Tuning a minibinder against an archaeal hydrogenase 3 maturation protease

A histidine sits in a loop of the target, an archaeal hydrogenase 3 maturation protease, near hydrophobic side chains bordered by charged ones. A 64-residue minibinder addressed this site, mainly through its first and third helices. Every structure and binding effect described here came from computation, not experiment.

Target: MKLNLPTLEEVDRITVVGVGNDLRGDDAAGVKVVRNLKEELNSHKLLIIDAGPAPENFISKIRDFNPTHVILIDAVDFGEEPGKIAHVNPEDIVGQATSTHRLPLSILMNYLRERTGAEVILIGIQSAQVKMGSEMTAQVEEGVRELVGFLTRKFGSL

Starting binder: DEDEQIKIAFEIIYSRDDNPDLLEKFLEFIKGRTLDPEEIKVAYLEFLEKLKDEGNDELFYEEQ

This is the structural model for those sequences.
Amino acid sequence: MKLNLPTLEEVDRITVVGVGNDLRGDDAAGVKVVRNLKEELNSHKLLIIDAGPAPENFISKIRDFNPTHVILIDAVDFGEEPGKIAHVNPEDIVGQATSTHRLPLSILMNYLRERTGAEVILIGIQSAQVKMGSEMTAQVEEGVRELVGFLTRKFGSL
Amino acid sequence: DEDEQIKIAFEIIYSRDDNPDLLEKFLEFIKGRTLDPEEIKVAYLEFLEKLKDEGNDELFYEEQ
């Protein structure tokens, strides 16, 4: 896993936002990560949001937390092997530009930067199958477990 | 073009919540502005933030 997260400082306040849809196979990955993190982590410096498919509904909650960092987690297609975890530039997401069902994450991320002053990043889990009614693939499940472990260690001292 | 703005606003709201009250409120929020499609998407984020600040929690998804 090649993931460059900001170095944490004593004053840092972190928001982690899981994005996805439980009914669509690998698209559940982001929400599964944050649900597991909520079981593992508890700190007044850490806000964990299960945003489901509508992260834009949580702008006020994120702003009011006054974060130094906002981390979105989403299952996306960015041209890698299924389950691969990376810091994703939203412009690299395959097929995103044609969907009207979801605001582009780049627009939300820029808005959050403007409103909070926080560093805002996207962690992607490479999806393989997002068909309605399908289950998460084994490769993406392993990616979810890896990311949960990494973030639990990273934020466990907050 | 107001007709194009209305179509884009409808597509945003229908794809999210299928909430006709939300659509009517958003169209009023952008009334009189000339916005391209990207600007409409940003205006929608401004609108949601404003609605939440004004206490309209019933119009939003609850956190799961």
């Amino acid at each position: 896993m090649k993931l460059n997260l900001p170095t944490l400082e004593e004053v840092d306040r972190i928001t982690v936002v899981g994005v996805g849809n439980d009914l669509r196979g690998d698209d559940a990955a982001g929400v599964k990560v944050v649900r597991n993190l909520k079981e593992e982590l508890n700190s007044h410096k850490l806000l964990i949001i299960d945003a489901g498919p509508a992260p834009e509904n949580f702008i006020s909650k994120i702003r009011d937390f006054n974060p130094t960092h906002v981390i979105l987690i989403d299952a996306v297609d960015f041209g890698e092997e299924p389950g691969k975890i990376a810091h994703v530039n939203p412009e690299d997401i395959v097929g995103q530009a044609t969907s009207t069902h979801r605001l582009p994450l780049s627009i939300l991320m820029n808005y959050l930067r403007e409103r909070t002053g926080a560093e805002v990043i996207l962690i992607g889990i490479q999806s393989a199958q997002v068909k309605m009614g399908s289950e998460m693939t084994a490769q993406v499940e392993e990616g979810v477990r890896e990311l949960v472990g990494f973030l639990t260690r990273k934020f466990g001292s907050l | 073009d107001e007709d194009e703005q209305i179509k884009i606003a409808f597509e945003i709201i229908y794809s999210r919540d299928d909430n006709p009250d939300l659509l009517e409120k958003f169209l009023e929020f952008i009334k009189g502005r000339t916005l391209d499609p990207e600007e409409i998407k940003v205006a929608y984020l401004e609108f949601l933030e404003k609605l939440k600040d004004e206490g309209n929690d019933e119009l939003f998804y609850e956190e799961q």

Each candidate was built on the template, meaning the best design so far, and compared with it. All replacements were in the binder.

The affinity prediction for Glu38Gly + Glu63Leu was a steep decline. Binder Glu38 had only grazed target Ile107, while binder Glu63 had formed salt bridges with target Lys38 and Lys61. The candidate could not be docked reliably. Leucine cannot pair with lysines, and glycine tends to loosen helices, so either could have been responsible.

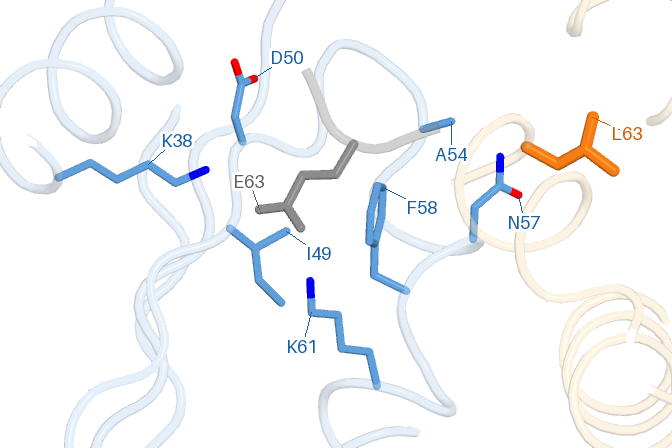
Glu63Leu overlaid on the template's pose near target Lys38, Asp50 and Lys61, with the old side chain gray, the new one orange and target residues blue. Throughout, dashed lines are the polar contacts of just the one model drawn; the text goes by what most predictions agree on, which may be fewer bonds.

Glu38Met + Asp53Leu appeared in the model to impair binding severely. Binder Asp53 had hydrogen-bonded to target Ser60 and paired with target Arg63, and leucine can do neither. No dependable pose emerged, leaving methionine's share unknown.

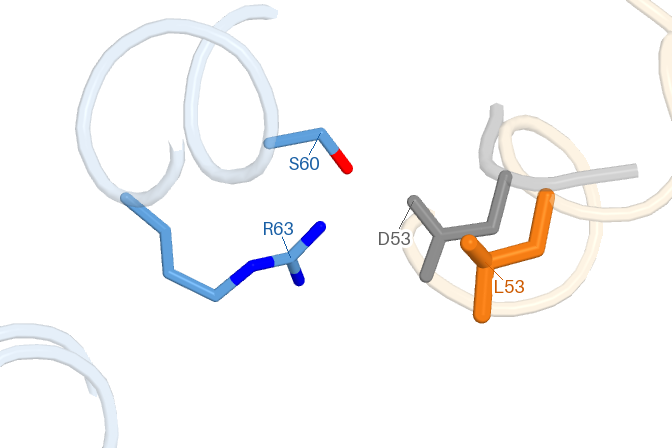
Asp53Leu beside target Ser60 and Arg63.

Carrying Glu11Arg + Asp53Asn, the binder was predicted to be far weaker. Asparagine kept aspartate's shape without its charge, while arginine reversed a charge that had just brushed target Thr100. The binding pose was uncertain.

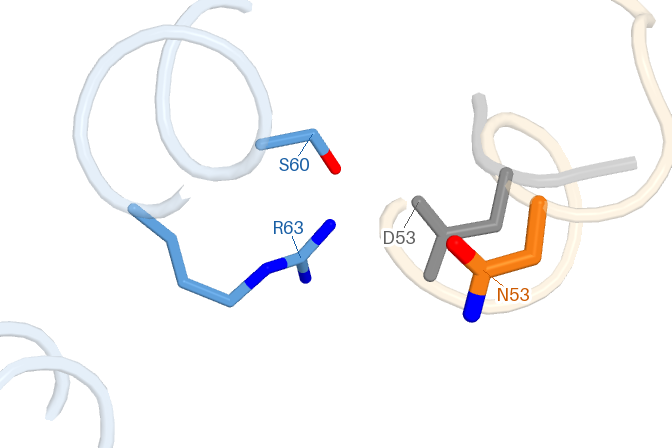
Asp53Asn with target Ser60 and Arg63.

For Lys41Phe + Tyr61Ile, the predicted call was enhanced binding. Binder Lys41 had rested against target Leu103 and Ile107. Phenylalanine kept both contacts and added target Pro104, plausibly suiting this nonpolar patch better than a charged side chain. Binder position 61 only skimmed target Asn57, before and after. This candidate became the template.

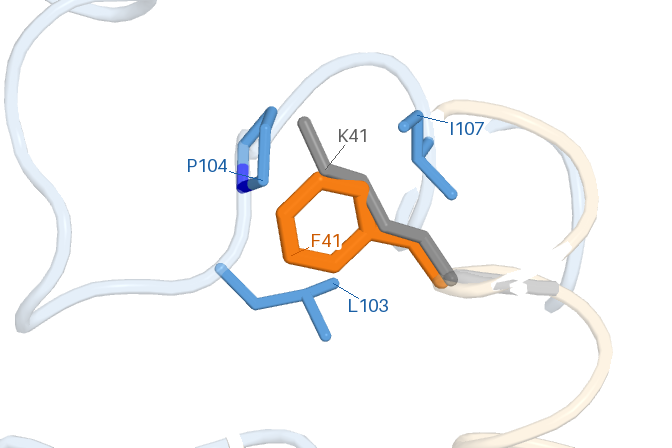
Lys41Phe with target Leu103, Pro104 and Ile107.

Computed affinity fell sharply with Asp53Ile + Ile61Met. Neither new side chain held a lasting contact with the target. Since binder Ile61 had offered little, losing the bonds from binder Asp53 to target Ser60 and Arg63 seemed the likelier cause.

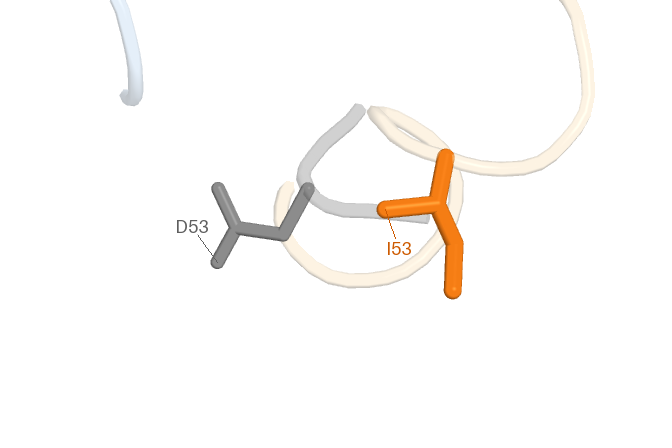
Asp53Ile, with the old binder overlaid on the new pose and no target residue near enough to draw.

Leu45Phe + Lys52Val appeared to leave modelled binding about the same. Like the leucine, binder Phe45 nestled among target Glu56, Ile59, Leu103, Ile107, Leu108 and Tyr111, while valine took over lysine's contact with target Ser60. This largely hydrophobic pocket seemed to accept a ring, but the template was kept.

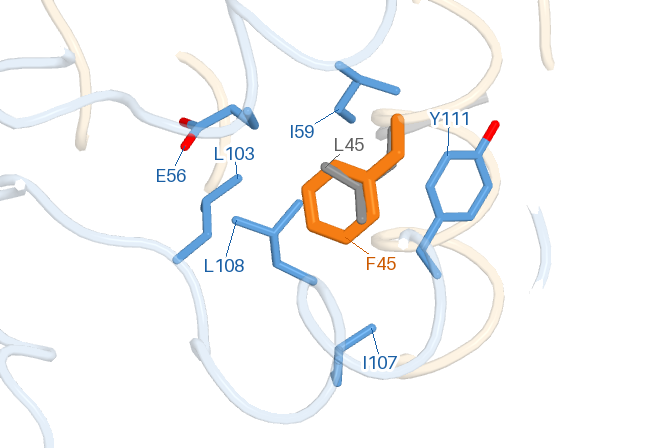
Leu45Phe among target Glu56, Ile59, Leu103, Ile107, Leu108 and Tyr111.

With Asp53Asn + Phe60Met, the binder was expected to be weaker than the template. Methionine preserved phenylalanine's packing against target Asn57. Asparagine lost the link to target Ser60 and offered target Arg63 a hydrogen bond in place of a salt bridge, suggesting that the charge mattered.

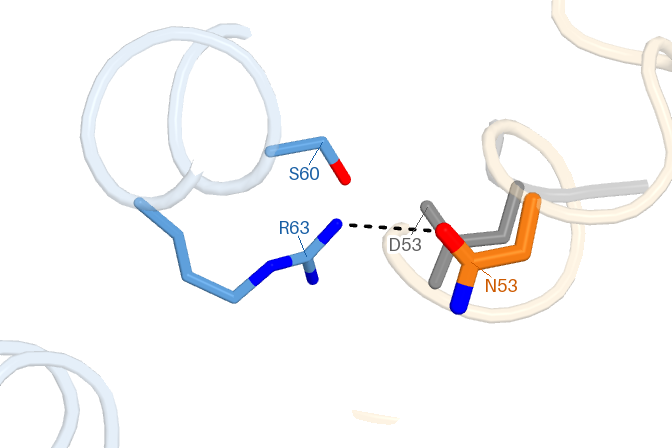
Asp53Asn near target Ser60 and Arg63.

Asp53Asn + Ile61Trp drew a prediction of reduced binding. Tryptophan reached target Pro53, a new contact, but asparagine only grazed target Arg63. The added packing apparently could not make up for the missing salt bridge.

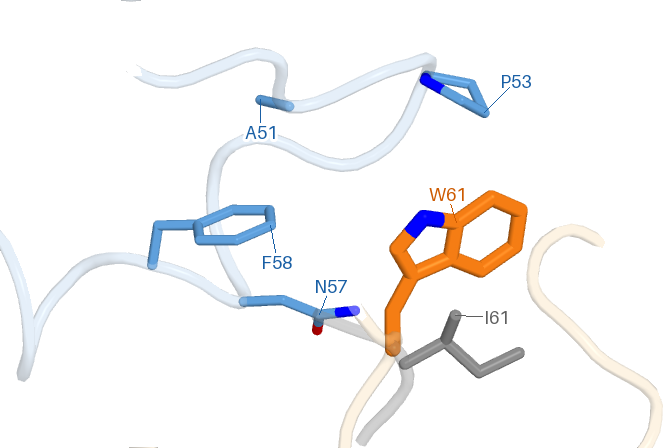
Ile61Trp near target Pro53, Asn57 and Phe58.

The affinity forecast for Glu49Ser + Glu63Val was a large drop, with no trustworthy pose. Binder Glu49 had bridged target Arg63 and Arg115 and hydrogen-bonded to target Tyr111, a network for which serine is short and uncharged. In this template, binder Glu63 merely lay near the like charge of target Asp50, so Glu49Ser was the stronger suspect.

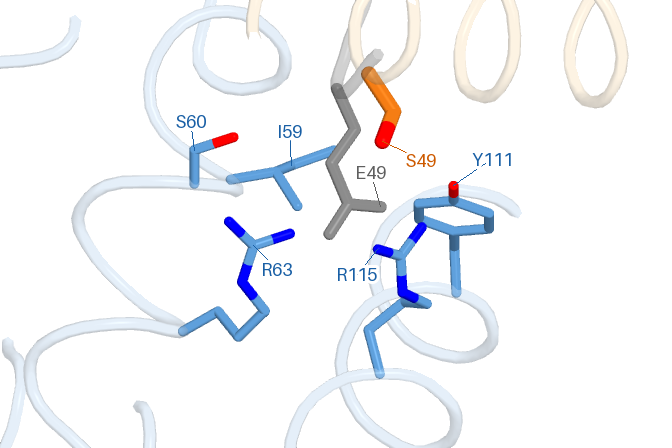
Glu49Ser with target Ile59, Arg63, Tyr111 and Arg115.

Phe41Lys + Gln64Tyr appeared to impair computed binding. Restoring lysine gave up target Pro104, and binder Glu38 lost its packing against target Ile107. Tyrosine dropped glutamine's faint contact with target Lys38. This again suggested a preference for phenylalanine at binder position 41, without isolating it.

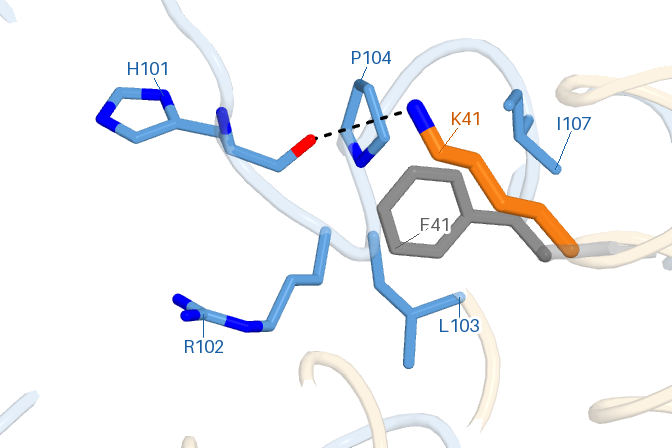
Phe41Lys with target Leu103, Pro104 and Ile107.

Carrying Ile8Arg + Leu45Phe, the binder was predicted to be stronger. Binder Ile8 had made no lasting contact, whereas the long arginine hydrogen-bonded to the backbone of target Thr98. Phenylalanine kept leucine's pocket partners, and binder Ile12 gained packing against target Thr100, although binder Asp53 let go of target Ser60. The earlier neutral candidate containing Leu45Phe pointed toward arginine, but did not prove its role. Both replacements entered the template.

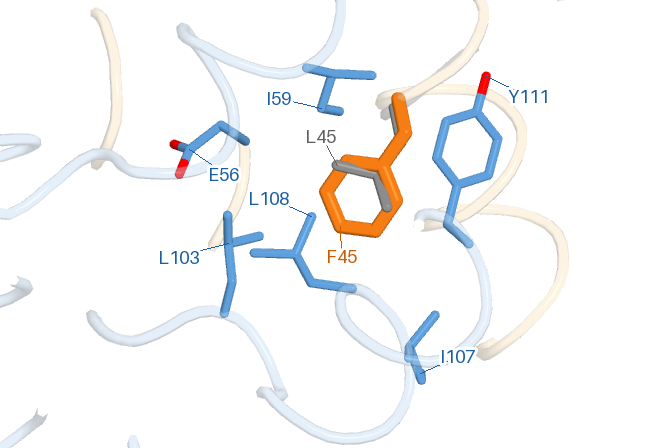
Leu45Phe surrounded by target Glu56, Ile59, Leu103, Ile107, Leu108 and Tyr111.

The predicted call on Tyr14Glu + Lys52Tyr was tighter binding. Binder position 14 stayed clear of the target, and tyrosine lay against target Ser60 as lysine had. Elsewhere, binder Glu62 gained a salt bridge with target Lys38, and binder Glu49 traded packing on target Arg63 for target Tyr111. The benefit may therefore have been indirect. The pair was carried forward.

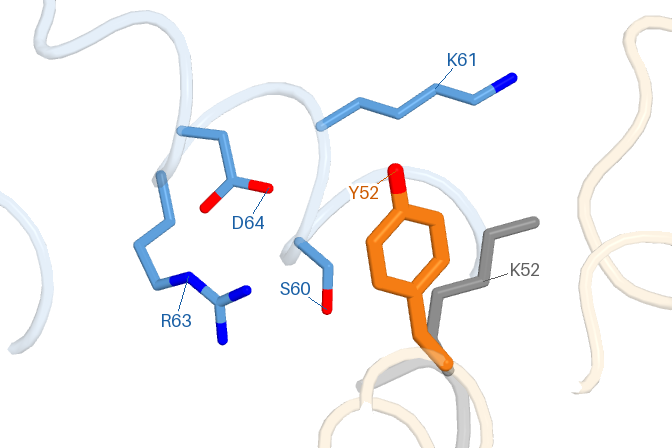
Lys52Tyr near target Ser60, Lys61, Arg63 and Asp64.

Modelled affinity for Asn56Leu + Glu58His was essentially unchanged, and the template stayed. Neither binder loop position engaged the target before or after. Binder Arg8 lost a hydrogen bond to target Ala97, and binder Glu62 its salt bridge, without evident cost.

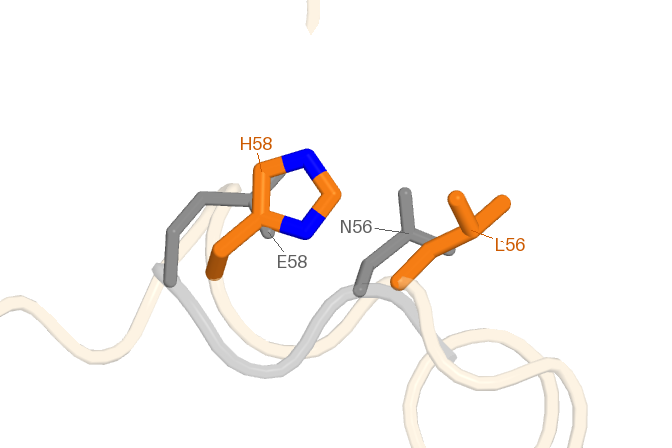
Asn56Leu and Glu58His, with no target residue near enough to draw.

Ser15Thr + Leu48Phe appeared to weaken predicted binding. Binder Ser15 had fitted against target His101, but threonine only brushed it and target Thr100. Phenylalanine, like leucine, leaned on target Glu56. Either bulkier side chain may have fitted less well.

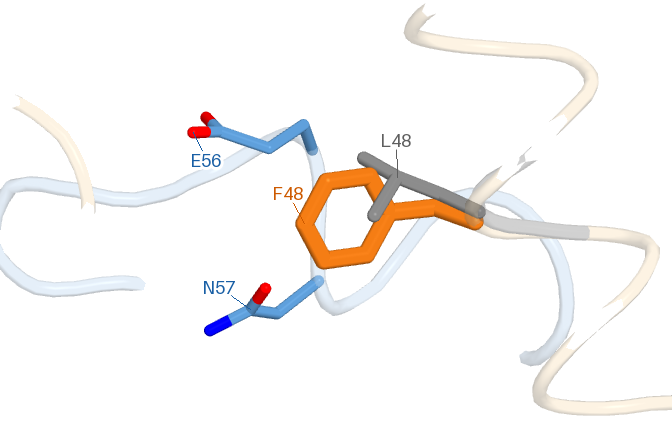
Leu48Phe beside target Glu56 and Asn57.

With Arg16Ala + Asp36Asn, the binder was expected to match the template, which was retained. Alanine surrendered arginine's salt bridge to target Glu56 and its hydrogen bonds to the backbone of target Pro53 and His101. Binder position 36 remained out of contact. Binder Ile12 and Tyr44 gained packing against target Leu103, perhaps compensating, but the contacts did not fully explain the tolerance.

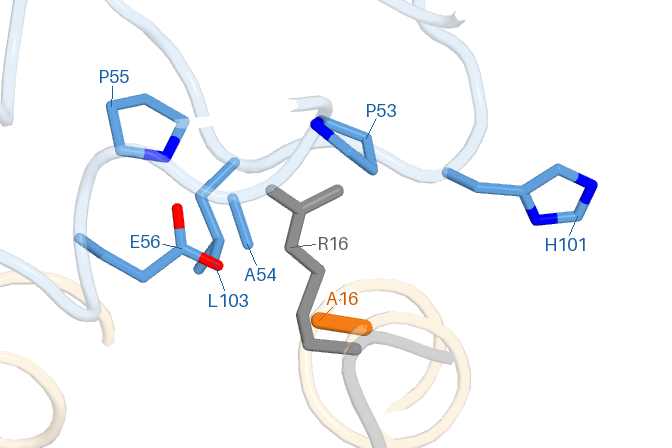
Arg16Ala near target Pro53, Glu56, His101 and Leu103.

Leu23Lys + Glu63Gly was called neutral for predicted binding and was not adopted. Neither original side chain had held the target in this template. Lysine also stayed away, while glycine made a backbone hydrogen bond with target Asp50, possibly offset by binder Glu62 losing its packing there.

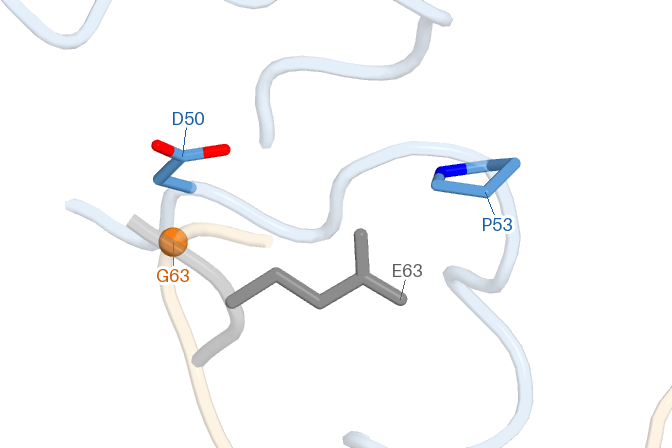
Glu63Gly near target Asp50 and Pro53.

The affinity prediction for Ile12Ala + Phe45Gln was a severe decline, and the candidate's placement was unreliable. Binder Ile12 had covered target Thr100 and His101, and binder Phe45 had filled the hydrophobic pocket. Shrinking one and making the other polar probably removed essential nonpolar packing, though their shares could not be separated.

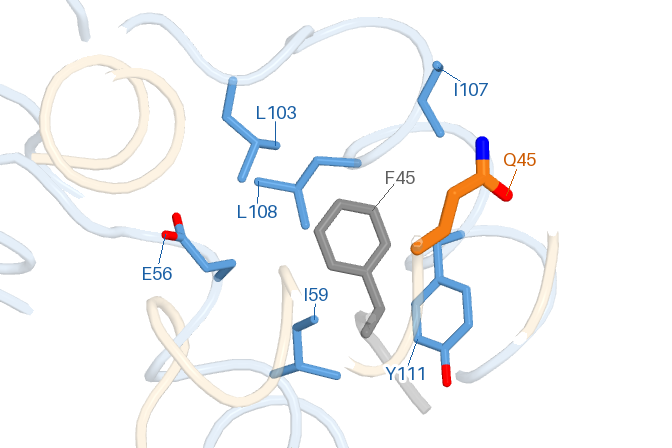
Phe45Gln overlaid on the template's pose among target Ile59, Leu103, Ile107, Leu108 and Tyr111.

The best design overall carried Ile8Arg + Tyr14Glu + Lys41Phe + Leu45Phe + Lys52Tyr + Tyr61Ile. It was predicted to bind far better than the starting binder, with a confidently modelled interface.

Final binder: DEDEQIKRAFEIIESRDDNPDLLEKFLEFIKGRTLDPEEIFVAYFEFLEKLYDEGNDELFIEEQ

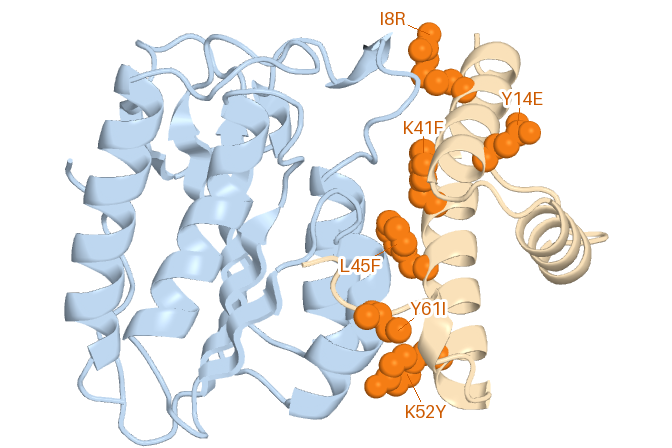
The whole final complex, with the target pale blue, the binder pale orange and side chains that differ from the start as orange spheres.

Taken together, the predictions favored a hydrophobic center flanked by acids on the binder's third helix. Binder position 45 suited leucine or phenylalanine in the pocket lined by target Ile59, Leu103, Ile107, Leu108 and Tyr111, and position 41 suited phenylalanine against target Pro104 and Ile107. Binder Glu49 and Asp53 supplied negative charge for target Arg63, with Glu49 also reaching target Arg115.

On the binder's first helix, the favored arrangement was Arg8 reaching the target's backbone, with nonpolar Ile12 and small Ser15 against target His101. Binder Tyr52 belonged to a favored pair, while the Arg16 side chain and, in the later template, that of Glu63 seemed dispensable. Because replacements came in pairs, these individual preferences remained inferences. The predictions argued against neutralizing binder position 49 or 53, adding bulk at 15 and 48 together, or stripping nonpolar surface from 12 and 45.